Our target is a ketosteroid isomerase-like protein from Actinomycetota. The site we are looking at spans several strands and the loops and helices beside them, and it mixes hydrophobic side chains with acidic ones.

Here is the target sequence: MATIPADRTDPDVALVLACYEAYARGDIDAAVAALHPDVEWIEPEEFPGGGRRTGPAAVAQYLRDSHALWRELTSEPTPYRRGEEIVIVHRIHGRLADGTPHEMTAADVFTLRHGRVVRMHAYADPADVL

The binder is an antibody Fv, and it starts as: VH: QVQLQESGPGLVKPSETLSLTCTVSGFDPEYLPLHWVRQAPGKGLEWLGVITNEGETVYNTPFTSRLTISVDTSKNQFSLKLSSVTAADTAVYYCARESGFLLTHWGQGTLVTVSS VL: EIVLTQSPDFQSVTPKEKVTITCRASQSVLMLLHWYQQKPDQSPKLLIKHATSLFSGIPSRFSGSGSGTDFTLTINSLEAEDAATYYCQQALSYPLTFGQGTKLEIK

Numbering runs sequentially along each chain, without an antibody numbering scheme. Every structure and every change in binding here is a prediction, and nothing has been measured. Each step alters the best design so far, which we'll call the incumbent.

## Step 1: heavy-chain Y31→W

We begin in CDR-H1 with Y31→W, where the tyrosine rests against the target's V89 and P126. Computed binding stays about level, so we keep the starting design. The tryptophan holds both contacts and reaches target L130, while light-chain L92 picks up target L96, but the extra contact brings no clear advantage.

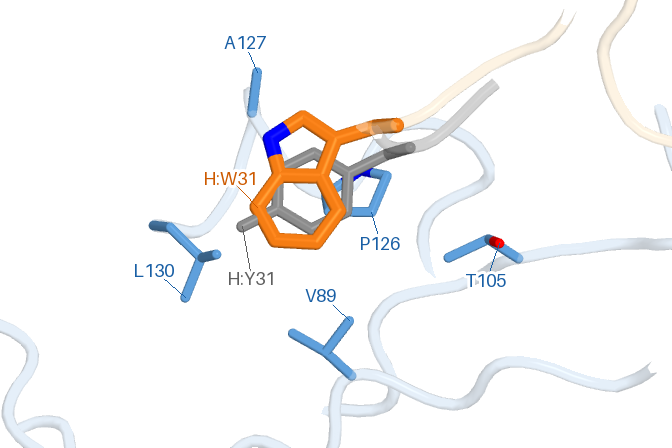
Heavy-chain Y31→W, with the old side chain in gray, the new one in orange, and target residues including V89, P126 and L130 in blue. In every panel, a dashed line is a polar contact in that particular model; only those that persist from model to model count as bonds in the text.

## Step 2: heavy-chain F101→Y

In CDR-H3, F101 nestles among the target's P48, L69, L96, H102 and M104, and F101→Y adds a hydroxyl to its ring. The variant comes out far behind in the prediction. It cannot be placed reliably on the target, so we have no new contacts to read. A polar group is probably costly to bury in such greasy surroundings.

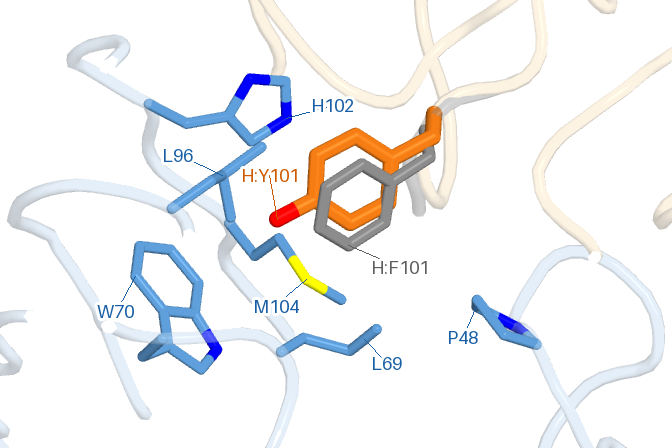
Heavy-chain F101→Y, laid onto the incumbent's pose, among target P48, L69, W70, L96, H102 and M104.

## Step 3: heavy-chain Y31→K

Y31→K trades the ring lying on target V89 and P126 for a flexible, positively charged chain. Computed binding goes down sharply, and the variant has no dependable bound arrangement. Lost packing may contribute, though without a pose we cannot establish the cause.

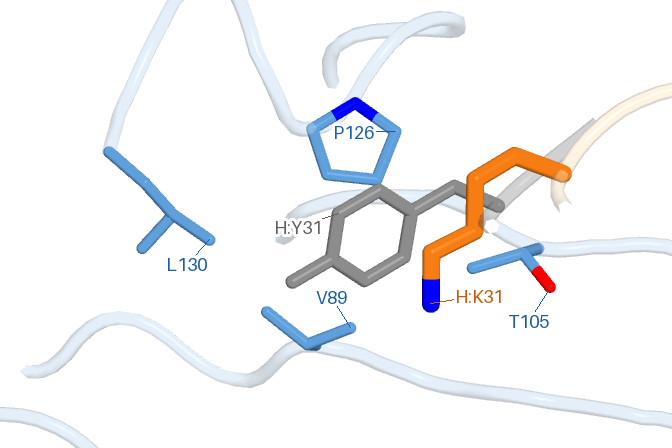
Heavy-chain Y31→K beside target V89, T105, P126 and L130.

## Step 4: heavy-chain Y31→R

With Y31→R, another positive residue replaces that same tyrosine on target V89 and P126. The prediction is essentially a tie, and the incumbent stays. Arginine makes no lasting contact with the target, so neither positive charge nor loss of the ring is enough to explain the lysine result. The contacts leave that difference open.

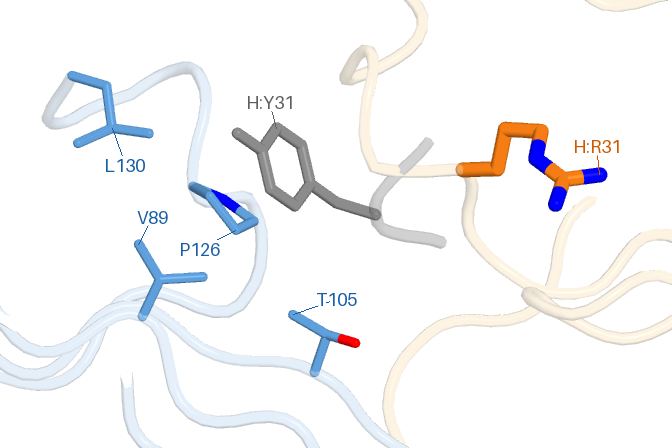
Heavy-chain Y31→R with target V89, T105, P126 and L130.

## Step 5: light-chain H50→L

Now to CDR-L2 and H50→L. The histidine hydrogen-bonds to the backbone of target E46 and lies against target F47 and P48. This substitution is predicted to impair binding severely, and no trustworthy pose emerges. Leucine can pack, but its side chain cannot hydrogen-bond, which likely matters beside this loop's backbone.

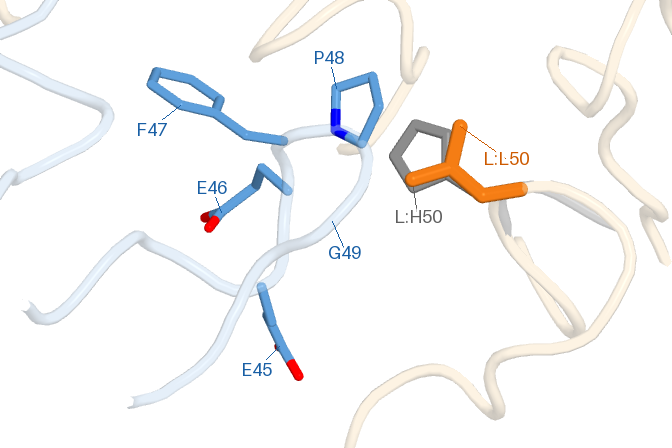
Light-chain H50→L, laid onto the incumbent's pose, by the target stretch from E45 to G49.

## Step 6: heavy-chain N53→T

N53→T sits in CDR-H2, where the asparagine makes a backbone hydrogen bond to target E103 and another hydrogen bond to target T105. Computed binding goes up by a large margin, and this variant becomes the incumbent.

Threonine keeps the backbone bond and gives up T105, adding a further hydrogen bond and packing with E103. Its short, branched side chain carries both a hydroxyl and a methyl, which seems to suit a close approach to this strand.

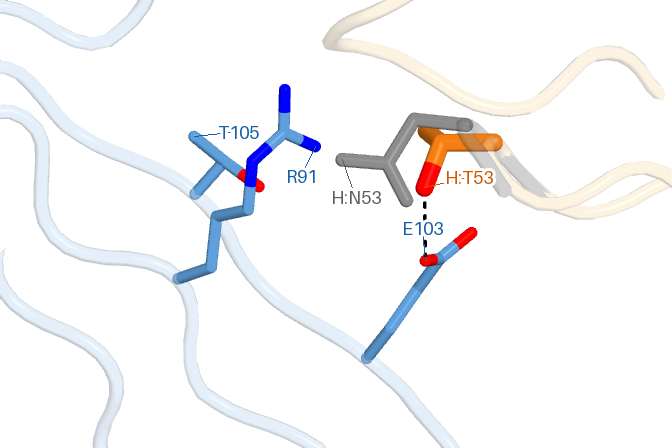
Heavy-chain N53→T with target R91, E103 and T105.

## Step 7: heavy-chain F101→V

In the new incumbent, F101 contacts target L96, H102 and M104, and F101→V shrinks it while keeping it hydrophobic. The change is expected to hurt badly, and the variant's placement is uncertain. Valine is probably too short to fill the space. Together with the tyrosine result, this suggests that the patch needs both bulk and a nonpolar tip.

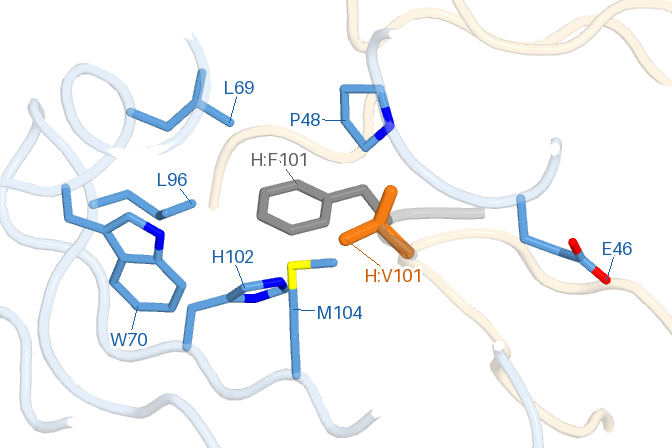
Heavy-chain F101→V among target residues including L96, H102 and M104.

## Step 8: heavy-chain E98→H

E98→H replaces a CDR-H3 glutamate that hydrogen-bonds to target H102. Predicted binding hardly moves, so the glutamate stays. The histidine leans on H102 and bonds to the backbone of target E103. Nearby, heavy-chain G100 gains a backbone bond to target H102, while light-chain Y94 loses its packing there. These and other rearrangements may simply cancel out.

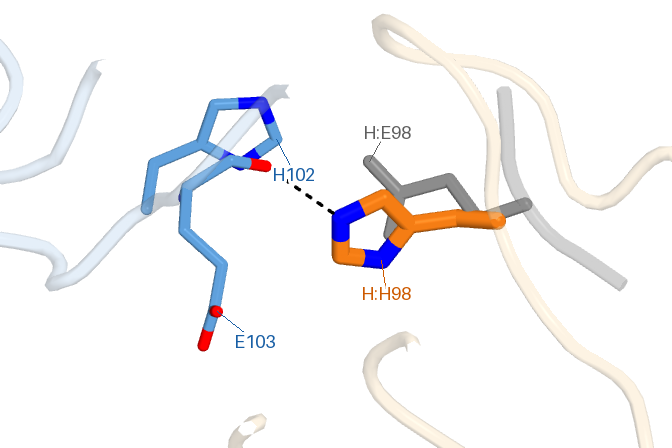
Heavy-chain E98→H next to target H102 and E103.

## Step 9: heavy-chain Y31→W/V58→I

Two substitutions arrive together in Y31→W/V58→I. By now the tyrosine touches target V89, T105, P126 and L130, with a backbone hydrogen bond to T105, while the valine has no consistent target contact. The pair comes out ahead in the prediction, and both are carried forward.

The tryptophan covers target V89, R91, P126 and L130, and the isoleucine stays out of steady contact. Elsewhere, heavy-chain F101 reaches target W70, light-chain L92 gains a backbone bond to target H102, and light-chain L32 lets go of target P48. The broader ring may contribute, but it made no clear difference in the starting design, and we cannot credit either substitution alone.

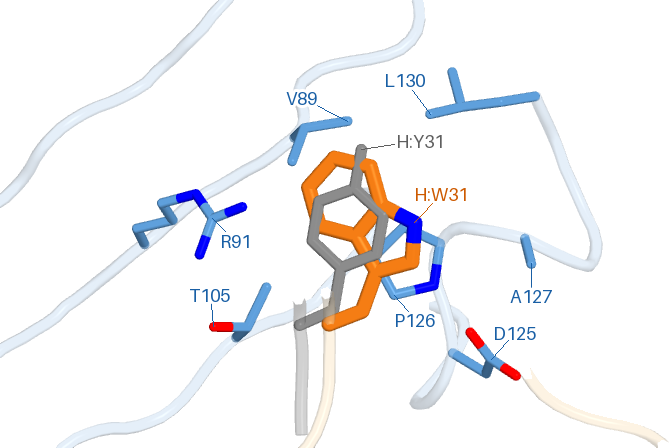
Heavy-chain Y31→W with target residues including V89, R91, P126 and L130.

## Step 10: heavy-chain D28→G

D28→G removes a CDR-H1 side chain that only grazes target D125 and A127. Computed binding goes down steeply, leaving no convincing pose. Such faint contacts don't account for the loss. Glycine may loosen the loop that presents heavy-chain W31.

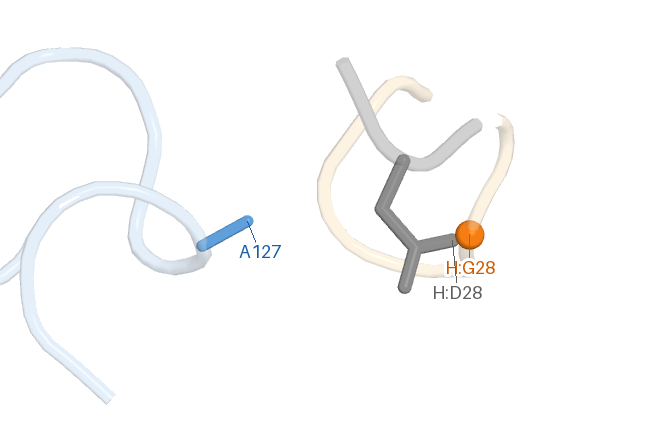
Heavy-chain D28→G, laid onto the incumbent's pose, near target A127.

## Step 11: light-chain L92→F

In CDR-L3 we have L92→F. The leucine sits against target L96 and D98 and makes a backbone hydrogen bond to target H102. This variant falls far behind in the prediction. Phenylalanine touches target A97 and D98 but loses L96 and the backbone bond, and heavy-chain W31 and T53 both lose contact with target R91. The rigid ring probably fits poorly enough to disturb other parts of the interface.

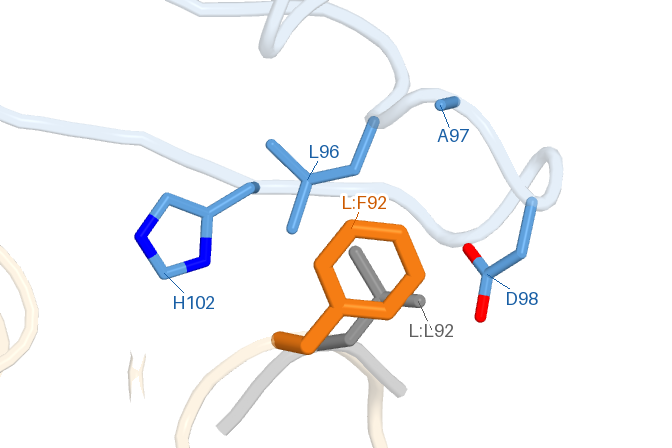
Light-chain L92→F with target L96, A97, D98 and H102.

## Step 12: light-chain L92→H

L92→H puts a smaller, polar ring in place of that leucine on target L96, D98 and H102. It is expected to hurt, though less than phenylalanine. Histidine merely brushes L96 and D98, the backbone bond is gone, and heavy-chain E54 ends up near the like-charged target E76. With both rings behind, leucine's branched aliphatic shape looks the better match.

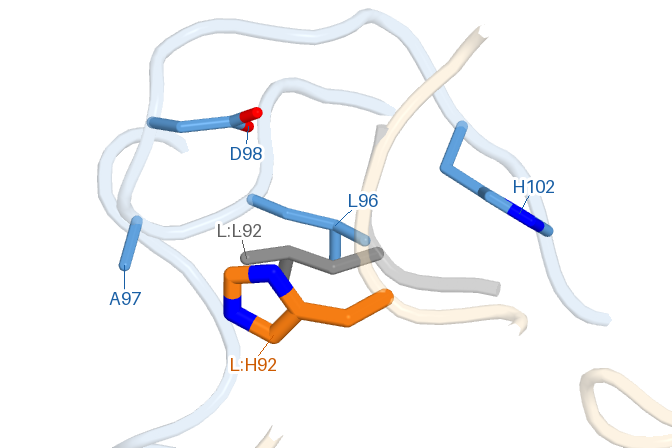
Light-chain L92→H beside target L96, A97, D98 and H102.

## Step 13: heavy-chain G100→Y

G100→Y adds a large side chain where CDR-H3 just skims target E46, F47, P48 and M104. It is predicted to impair binding greatly. The tyrosine packs against target E46, F47, M104 and A124 and bonds to the backbone of A124. But the pose moves: heavy-chain W31 leaves target V89, R91 and P126, and heavy-chain E54 approaches the acidic target E103. Making room for the ring apparently costs more than its contacts return.

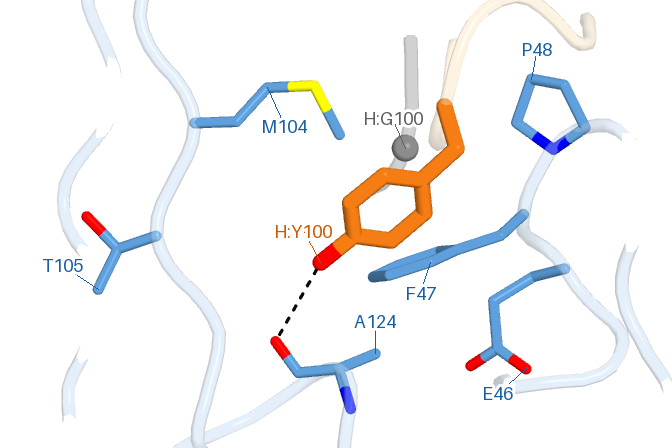
Heavy-chain G100→Y among target residues including E46, F47, M104 and A124.

## Step 14: heavy-chain L32→F

Back in CDR-H1, L32→F enlarges a leucine that rests on target D125. Computed binding goes up, and we have a new incumbent. Phenylalanine spans target A124 and D125, while neighboring heavy-chain W31 exchanges target L130 for T105. The flat ring likely covers this loop more fully.

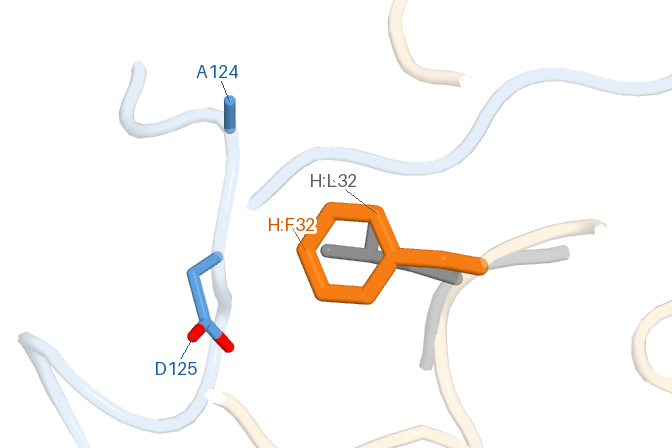
Heavy-chain L32→F with target A124 and D125.

## What the predictions favor

The best design overall carries heavy-chain Y31→W/L32→F/N53→T/V58→I. It comes out far ahead of the start in the prediction, with a confidently modelled interface.

Its sequence is: VH: QVQLQESGPGLVKPSETLSLTCTVSGFDPEWFPLHWVRQAPGKGLEWLGVITTEGETIYNTPFTSRLTISVDTSKNQFSLKLSSVTAADTAVYYCARESGFLLTHWGQGTLVTVSS VL: EIVLTQSPDFQSVTPKEKVTITCRASQSVLMLLHWYQQKPDQSPKLLIKHATSLFSGIPSRFSGSGSGTDFTLTINSLEAEDAATYYCQQALSYPLTFGQGTKLEIK

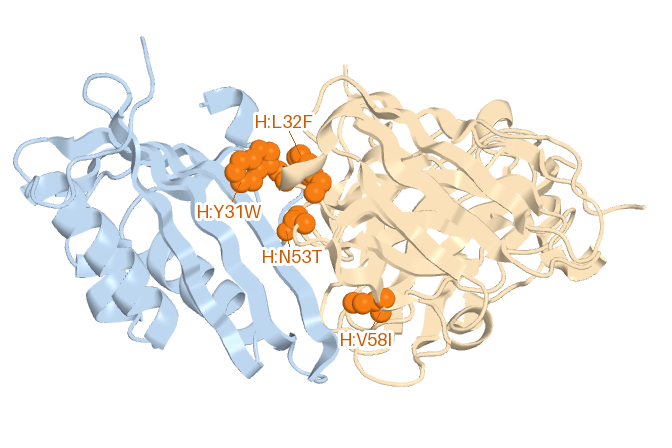
The whole final complex, with the target in pale blue, the binder in pale orange, and side chains that differ from the start as orange spheres.

So what does this target want? On the heavy chain, the predictions favor phenylalanine at 101 for the hydrophobic patch around target L96 and M104, and a compact, hydrogen-bonding threonine at 53 against target E103. They also favor phenylalanine at heavy-chain 32, over target A124 and D125. Tryptophan fits next door at 31, though its predicted benefit appears only alongside isoleucine at 58, with threonine already at 53.

On the light chain, they favor histidine at 50, bonding to the backbone of target E46, and leucine at 92, against target L96.

They argue against tyrosine or valine at heavy-chain 101, lysine at heavy-chain 31, glycine at heavy-chain 28, leucine at light-chain 50, and either ring tried at light-chain 92. And they favor leaving heavy-chain 100 small, since a bulky residue there can gain contacts of its own while pulling the binder away from others.